# Side-chain swaps in a minibinder for a yeast dehydratase

A tryptophan sits on a helix of 4a-hydroxytetrahydrobiopterin dehydratase from Saccharomycetales, near a threonine-rich strand. Our 70-residue minibinder meets this surface with a helix and a strand of its own. All structures and binding effects described here are computed predictions, not measurements.

Target: MYNKITKQAAQRLSQADIKTHLTKLPGWTLKDGSITKDFELKDFEKTWSFLNRVAMRSHLWGHHPTILTTYNKVCITLTTHDIGGVSDIDVKLAKRINGYEHD

Starting binder: MNNSSKKIVSKIEFLSHEGGIYTYRLEFPYQDGKRKEFWEVKVLAKSKFDARIHVEAFRNMLLGIYLFFD

A model of the two together, with the target as the first chain:
């Protein structure tokens, strides 16, 4: 049994499109060609579980965030380096990651 | 059958330290075996030693993912 990686071609978003998406993405902000969100989890168990899910989805979609960790705090930063900005894949992954916050 | 015998060569590279934040790059082989995948991981820590321990734990988590989700 094999897990399949489903990498998609990234489509760059305009700054206006990014801002529209951000109105639907609680906690995500645009900074220097990236979108970022700070998460504070309840404890180590929740933090490690959250990180595992982020890592698994990122691997399956072939798209990796920058991850900053500090005990129970995690900052996730998303950008698409190949296009020099935020893409539809960044927004898609941000939405998925928000789903992990209260799991 | 012998999935545990797969070998994933990974690498941890220290990039920088500023203000207690230690930045590392983790390198893994892509599934096609030709390309490399990189993760940038930052750890706020009291020392480089503590930061390295956290990064190694994160690398080990990723190893499990690469072994079973690849």
């Amino acid at each position: 049994m094999y897990n399949k990686i489903t990498k998609q071609a990234a489509q760059r978003l305009s700054q206006a499109d990014i801002k529209t998406h951000l109105t639907k993405l609680p906690g995500w902000t645009l900074k220097d060609g990236s979108i970022t969100k700070d998460f504070e989890l309840k404890d180590f168990e929740k933090t490690w579980s959250f990180l595992n899910r982020v890592a698994m989805r990122s691997h399956l979609w072939g798209h990796h965030p920058t991850i900053l960790t500090t005990y129970n705090k995690v900052c996730i930063t998303l950008t698409t380096h190949d296009i020099g900005g935020v893409s539809d894949i960044d927004v898609k992954l941000a939405k998925r990651i928000n789903g992990y916050e209260h799991d | 059958m012998n999935n545990s015998s797969k070998k994933i060569v990974s690498k941890i590279e220290f990039l920088s330290h500023e203000g207690g934040i230690y930045t590392y790059r983790l390198e893994f082989p892509y599934q096609d075996g030709k390309r490399k995948e990189f993760w940038e991981v930052k750890v706020l820590a009291k020392s480089k030693f503590d930061a390295r321990i956290h990064v190694e734990a994160f690398r080990n988590m990723l190893l499990g993912i690469y072994l079973f989700f690849d």

Initially, the binder's third strand pairs with the backbone of target I67 and T69, while its helix lies against target residues including W48, L51 and H59. Each candidate makes one swap in the working design, the best binder so far, and is compared with it.

1. Problem: What does K to N at position 42, in the third strand, do? Solution: Predicted binding is much weaker. Lysine rests against target T66 and L68 and forms backbone hydrogen bonds with I67 and T69. With asparagine, no reliable bound arrangement emerges, perhaps because this residue is less suited to strands.

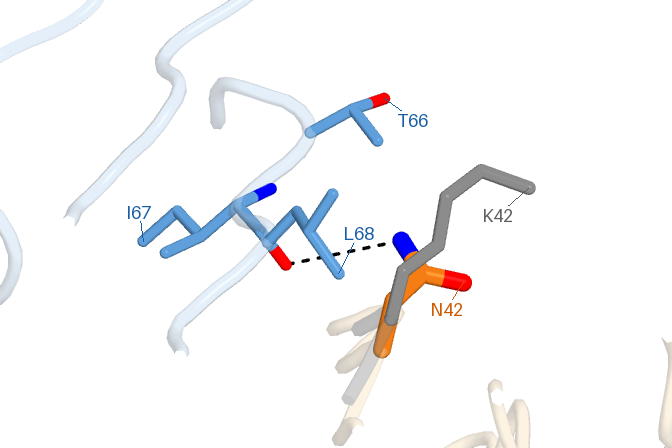
K to N at position 42, with the old side chain gray, the new one orange, and target T66, I67 and L68 blue. Dashes in these pictures mark polar contacts in a single prediction; a bond that most other predictions lack is treated as absent in the text.

2. Problem: How does L to K at position 44, further along that strand, fare? Solution: Predicted affinity is higher, and the swap is kept. Both residues make a backbone hydrogen bond to target T69 and touch T70, while binder F58 loses contact with target L51. The contacts don't explain the gain, though a polar side chain may suit this spot.

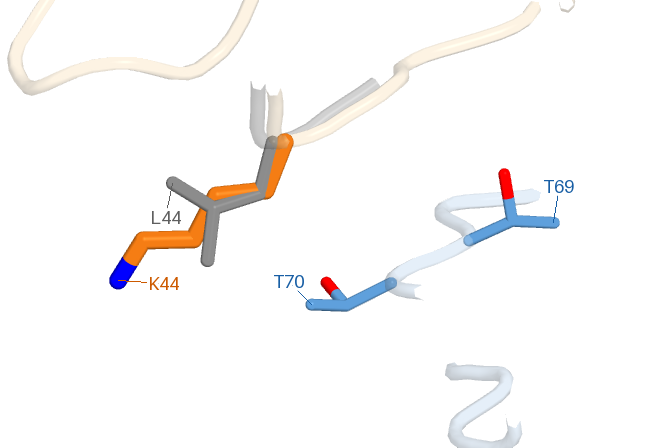
L to K at position 44, beside target T69 and T70.

3. Problem: What about I to K at position 21, in the second strand? Solution: This candidate is expected to be a much weaker binder. Isoleucine only grazes target L68, whereas lysine settles against it, and binder F58 regains target L51. Placing a charge beside leucine may cost more than the added contact returns.

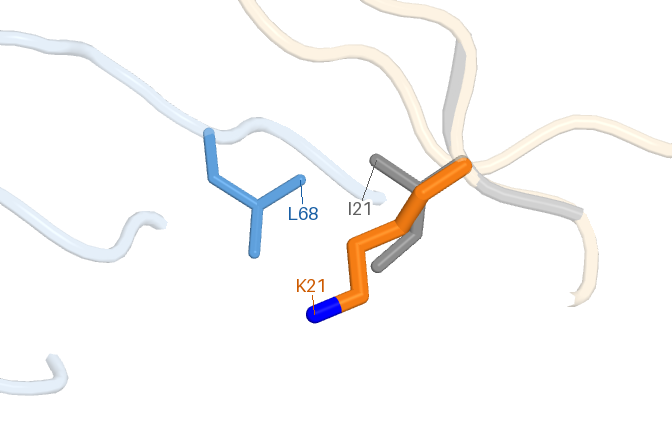
I to K at position 21, near target L68.

4. Problem: And I to P at position 21? Solution: Predicted binding is weaker, so isoleucine stays. Proline also leans on target L68, and contacts appear elsewhere, but binder F69 loses target M56. Lacking a backbone NH, proline may disturb the binder's sheet.

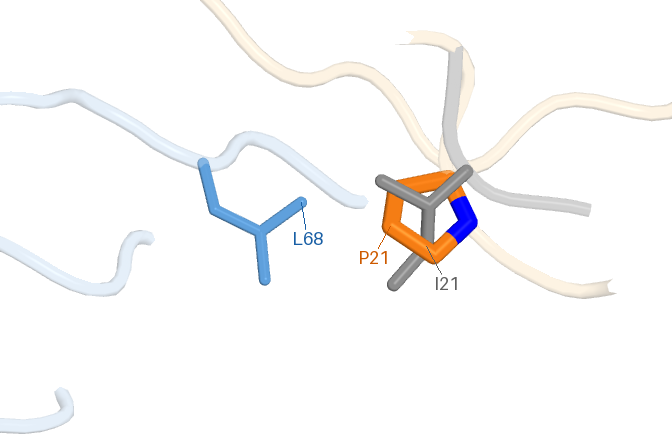
I to P at position 21, near target L68.

5. Problem: What follows from F to L at position 69, in the loop after the helix? Solution: Predicted binding is stronger, and leucine joins the working design. Phenylalanine touches only target M56 at this stage, while leucine reaches both M56 and L60. The smaller hydrophobic side chain seems to fit this greasy patch better.

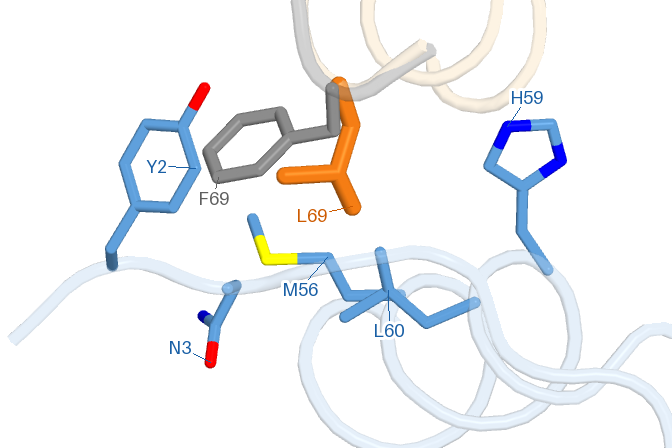
F to L at position 69, with target M56, H59 and L60.

6. Problem: What does M to S at position 61, in the helix, do? Solution: Predicted affinity is far lower. Methionine nestles among target W48, L51 and N52, and the serine version has no dependable placement. A short, polar side chain probably cannot fill that largely hydrophobic space.

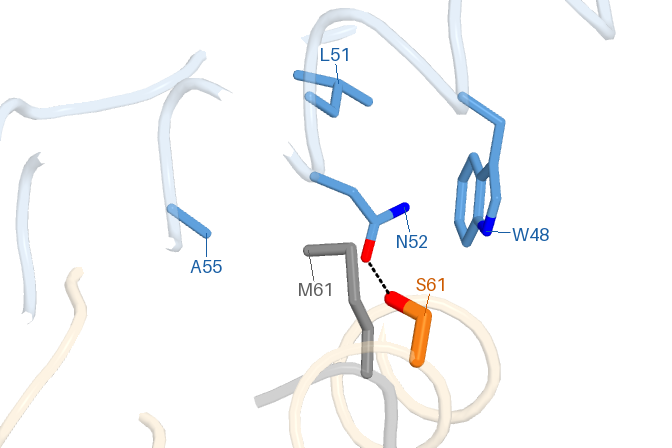
M to S at position 61, with target W48, L51 and N52.

7. Problem: How does S to P at position 10, in a loop, fare? Solution: A much weaker binder is expected. Neither residue holds a contact with the target, although binder E37 gains hydrogen bonds to target H59 and H64. The contacts leave the loss unexplained; proline might strain the binder's fold.

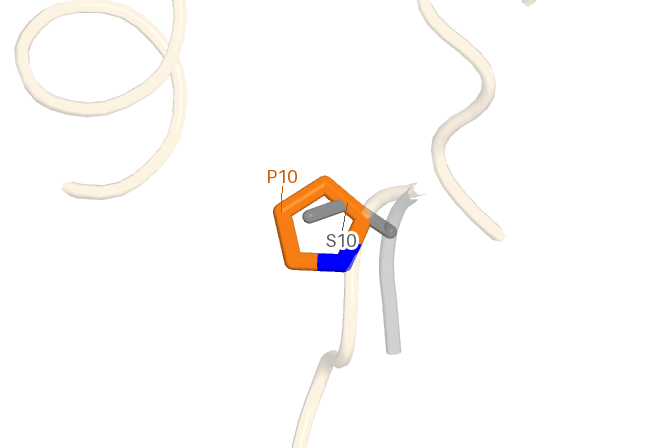
S to P at position 10, with no target residue close enough to draw.

8. Problem: What about K to Q at position 44? Solution: Predicted affinity is about the same, and lysine stays. Glutamine preserves the backbone bond to target T69 and the contact with T70. This suggests that lysine's advantage over leucine comes from polarity and does not require a charge.

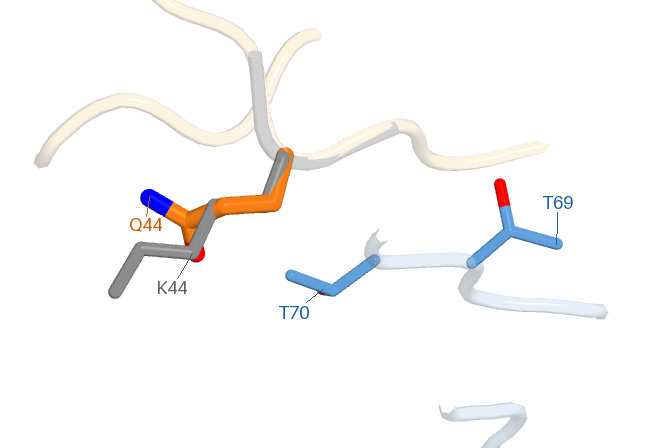
K to Q at position 44, beside target T69 and T70.

9. Problem: What happens with L to N at position 69? Solution: Predicted binding is much weaker. Leucine covers target M56 and L60, but with asparagine the binder cannot be placed reliably. The two side chains are similar in size, which points to a need for hydrophobic character.

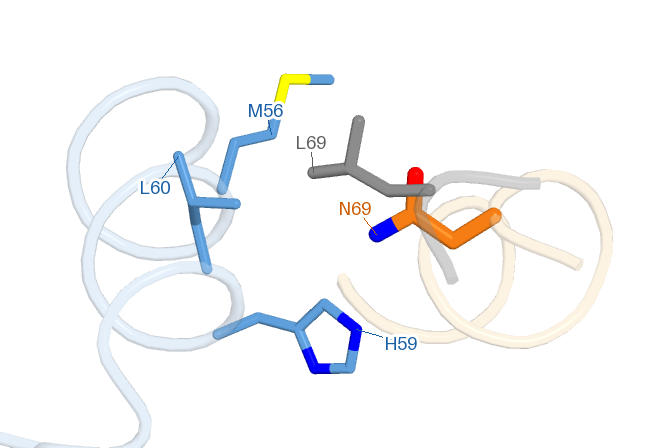
L to N at position 69, with target M56, H59 and L60.

10. Problem: What does Y to D at position 66, in the helix, do? Solution: Predicted affinity is much lower. Tyrosine lies against target H59, and the aspartate version yields no convincing complex. A small, charged group is probably a poor substitute for a broad ring beside this histidine.

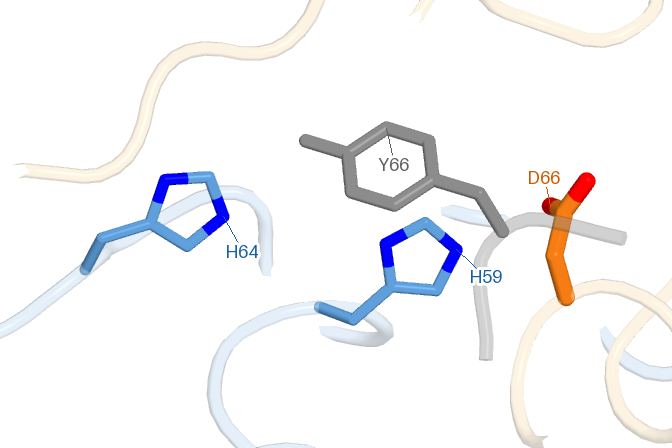
Y to D at position 66, near target H59 and H64.

11. Problem: How does L to I at position 69 fare? Solution: This candidate is expected to be a far weaker binder. Isoleucine touches target H59 instead of M56 and L60, and new contacts from binder E37 and H54 do not compensate. Shape apparently matters too, since isoleucine is also hydrophobic but branches nearer the backbone.

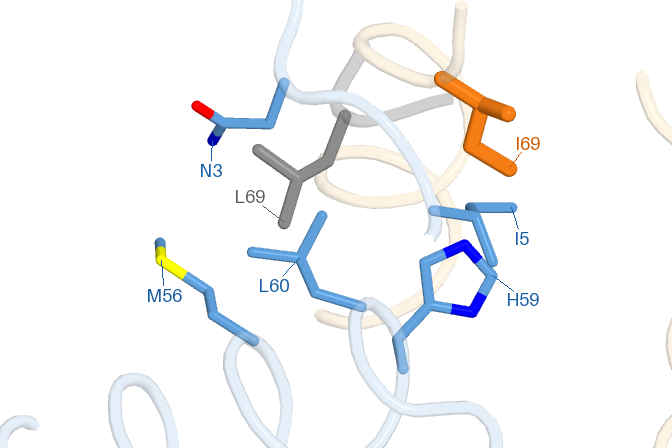
L to I at position 69, with target M56, H59 and L60.

12. Problem: What about A to M at position 57, in the helix? Solution: Predicted binding is weaker. Alanine sits against target W48, and methionine keeps that contact while reaching F44. The longer chain may crowd the site or give up too much flexibility on binding.

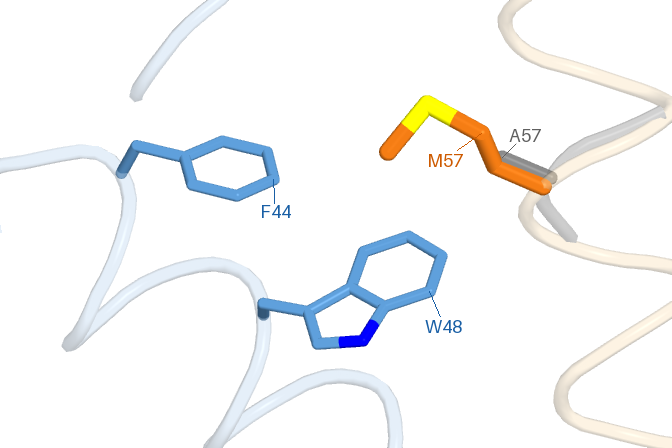
A to M at position 57, beside target F44 and W48.

13. Problem: What follows from E to H at position 37, in the third strand? Solution: Predicted affinity is lower. Both residues touch target H64, and binder W39 adds a contact with target I67. These contacts offer no clear cause, though an acidic side chain may better suit the nearby target histidines.

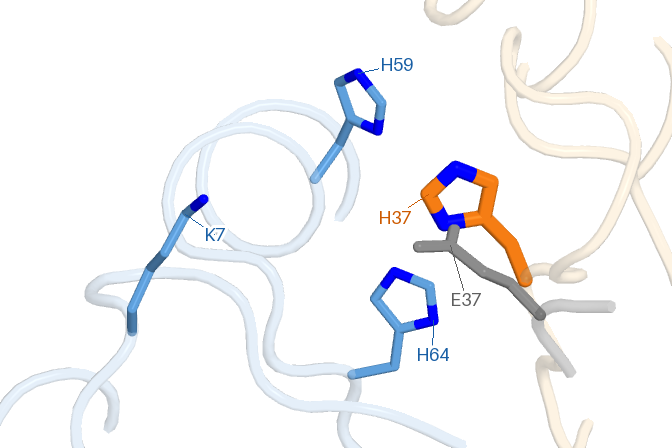
E to H at position 37, near target K7, H59 and H64.

14. Problem: What does K to L at position 42 do? Solution: A stronger binder is expected, and the swap is carried forward. Leucine keeps the backbone bonds to target I67 and T69 and the contact with L68, but leaves T66. It plausibly offers L68 a more hydrophobic partner while, unlike asparagine, favoring a strand. Shifts elsewhere may also count: binder Y30 replaces E37 and F38 at target H64, and binder E40 loses its hydrogen bond to target T66. Binder R35 forms a salt bridge with target D82, with binder D32 close by.

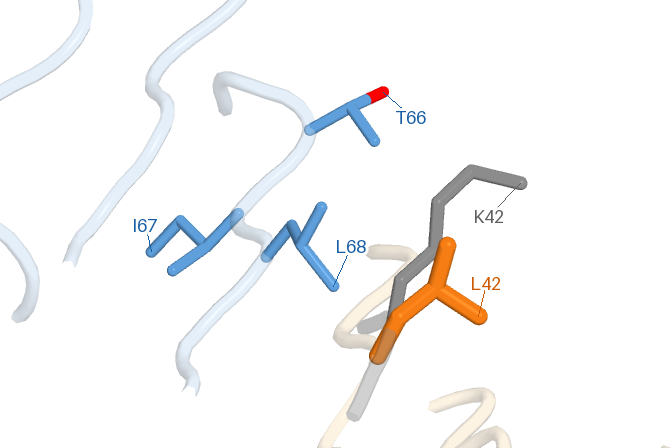
K to L at position 42, with target T66, I67 and L68.

15. Problem: How does Q to E at position 31, in the second strand, fare? Solution: Predicted binding is much weaker. Neither residue steadily touches the target, yet the preceding shifts reverse, removing binder Y30 from target H64 and breaking the salt bridge. Extra negative charge may disfavor the arrangement near target D82.

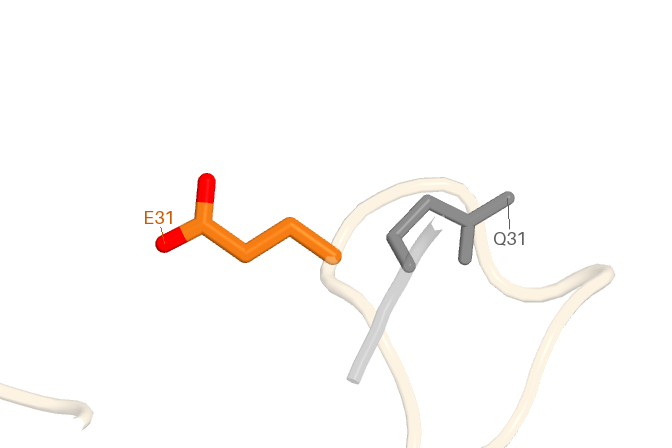
Q to E at position 31, with the old binder laid onto the new pose and no target residue close enough to draw.

16. Problem: What about L to I at position 63, in the helix? Solution: Predicted affinity is essentially unchanged, so leucine remains. Neither side chain makes a lasting target contact, which may be why this conservative swap is tolerated.

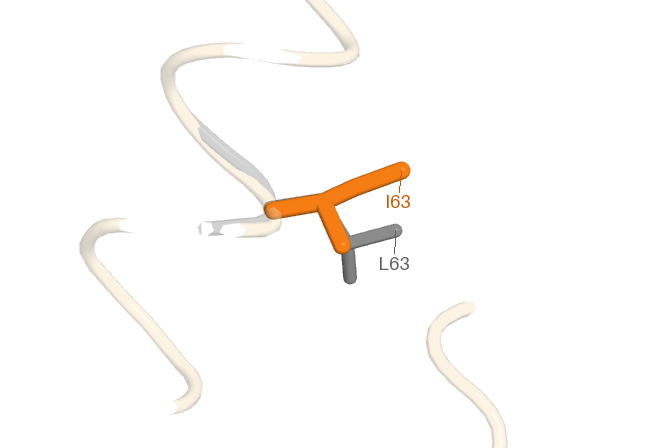
L to I at position 63, with no target residue close enough to draw.

17. Problem: What happens with F to Y at position 58, also in the helix? Solution: Predicted affinity is far lower. Phenylalanine touches target L51, I67 and T69, while tyrosine trades T69 for W48. Burying a hydroxyl among hydrophobic residues is probably costly, and binder E37 also ends up near the like-charged target D82.

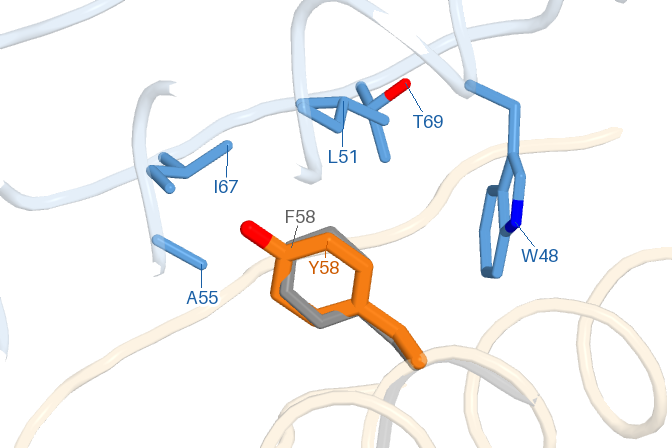
F to Y at position 58, among target W48, L51, I67 and T69.

18. Problem: What does D to N at position 32, in the second strand, do? Solution: Predicted binding is much weaker. Aspartate lies near the like-charged target D82, whereas asparagine has no steady target contact. However, binder R35 loses its salt bridge, binder Y30 leaves target H64, and binder W39 loses its hydrogen bond to the backbone of target P65. The aspartate may help hold this region in position.

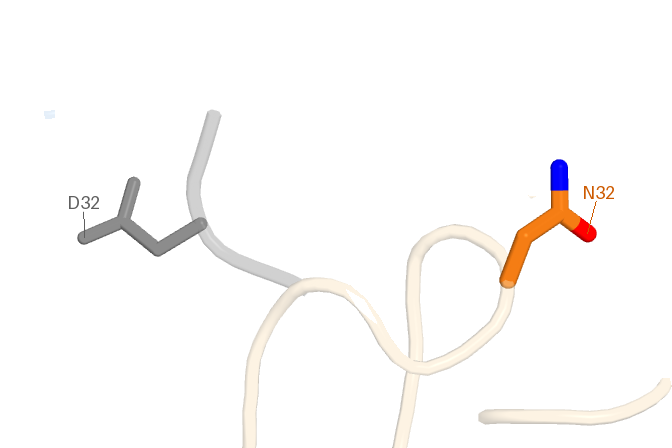
D to N at position 32, with the old binder laid onto the new pose and no target residue close enough to draw.

The best design overall combines L to K at position 44, F to L at position 69 and K to L at position 42. Its predicted binding is much stronger than the starting binder's, and its interface is modelled with confidence.

Final binder: MNNSSKKIVSKIEFLSHEGGIYTYRLEFPYQDGKRKEFWEVLVKAKSKFDARIHVEAFRNMLLGIYLFLD

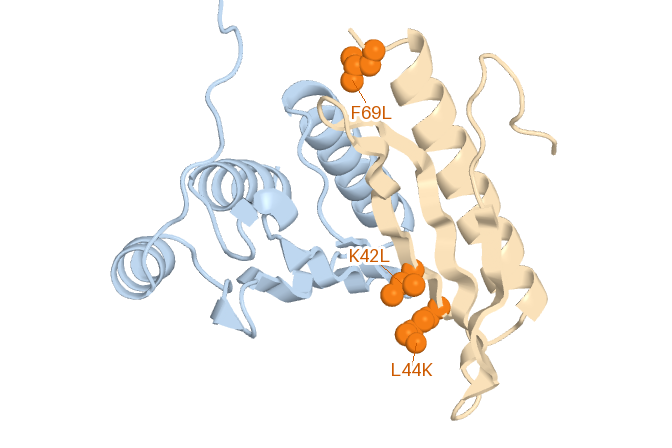
The final complex, with the target pale blue, the binder pale orange and the changed side chains as orange spheres.

What does this target want? The predictions favor a binder strand paired with target I67 and T69, carrying leucine at position 42 and a polar residue such as lysine or glutamine at 44. On the binder's helix, they favor small A57 and long, hydrophobic M61 against target W48, phenylalanine at 58, and tyrosine over aspartate at 66. Leucine at 69 suits target M56 and L60 best of the residues tried. In the final model, binder W39 spans the target's helix and strand, binder Y30 meets target H64, and binder R35 pairs with target D82.

The predictions argue against polar groups at binder positions 58, 61 and 69, isoleucine at 69, asparagine at 42, proline at 10 or 21, and the charge changes tried at 21, 31, 32 and 37. They also urge caution about judging by contacts alone, since adding a contact or removing an apparent repulsion can still lower predicted affinity.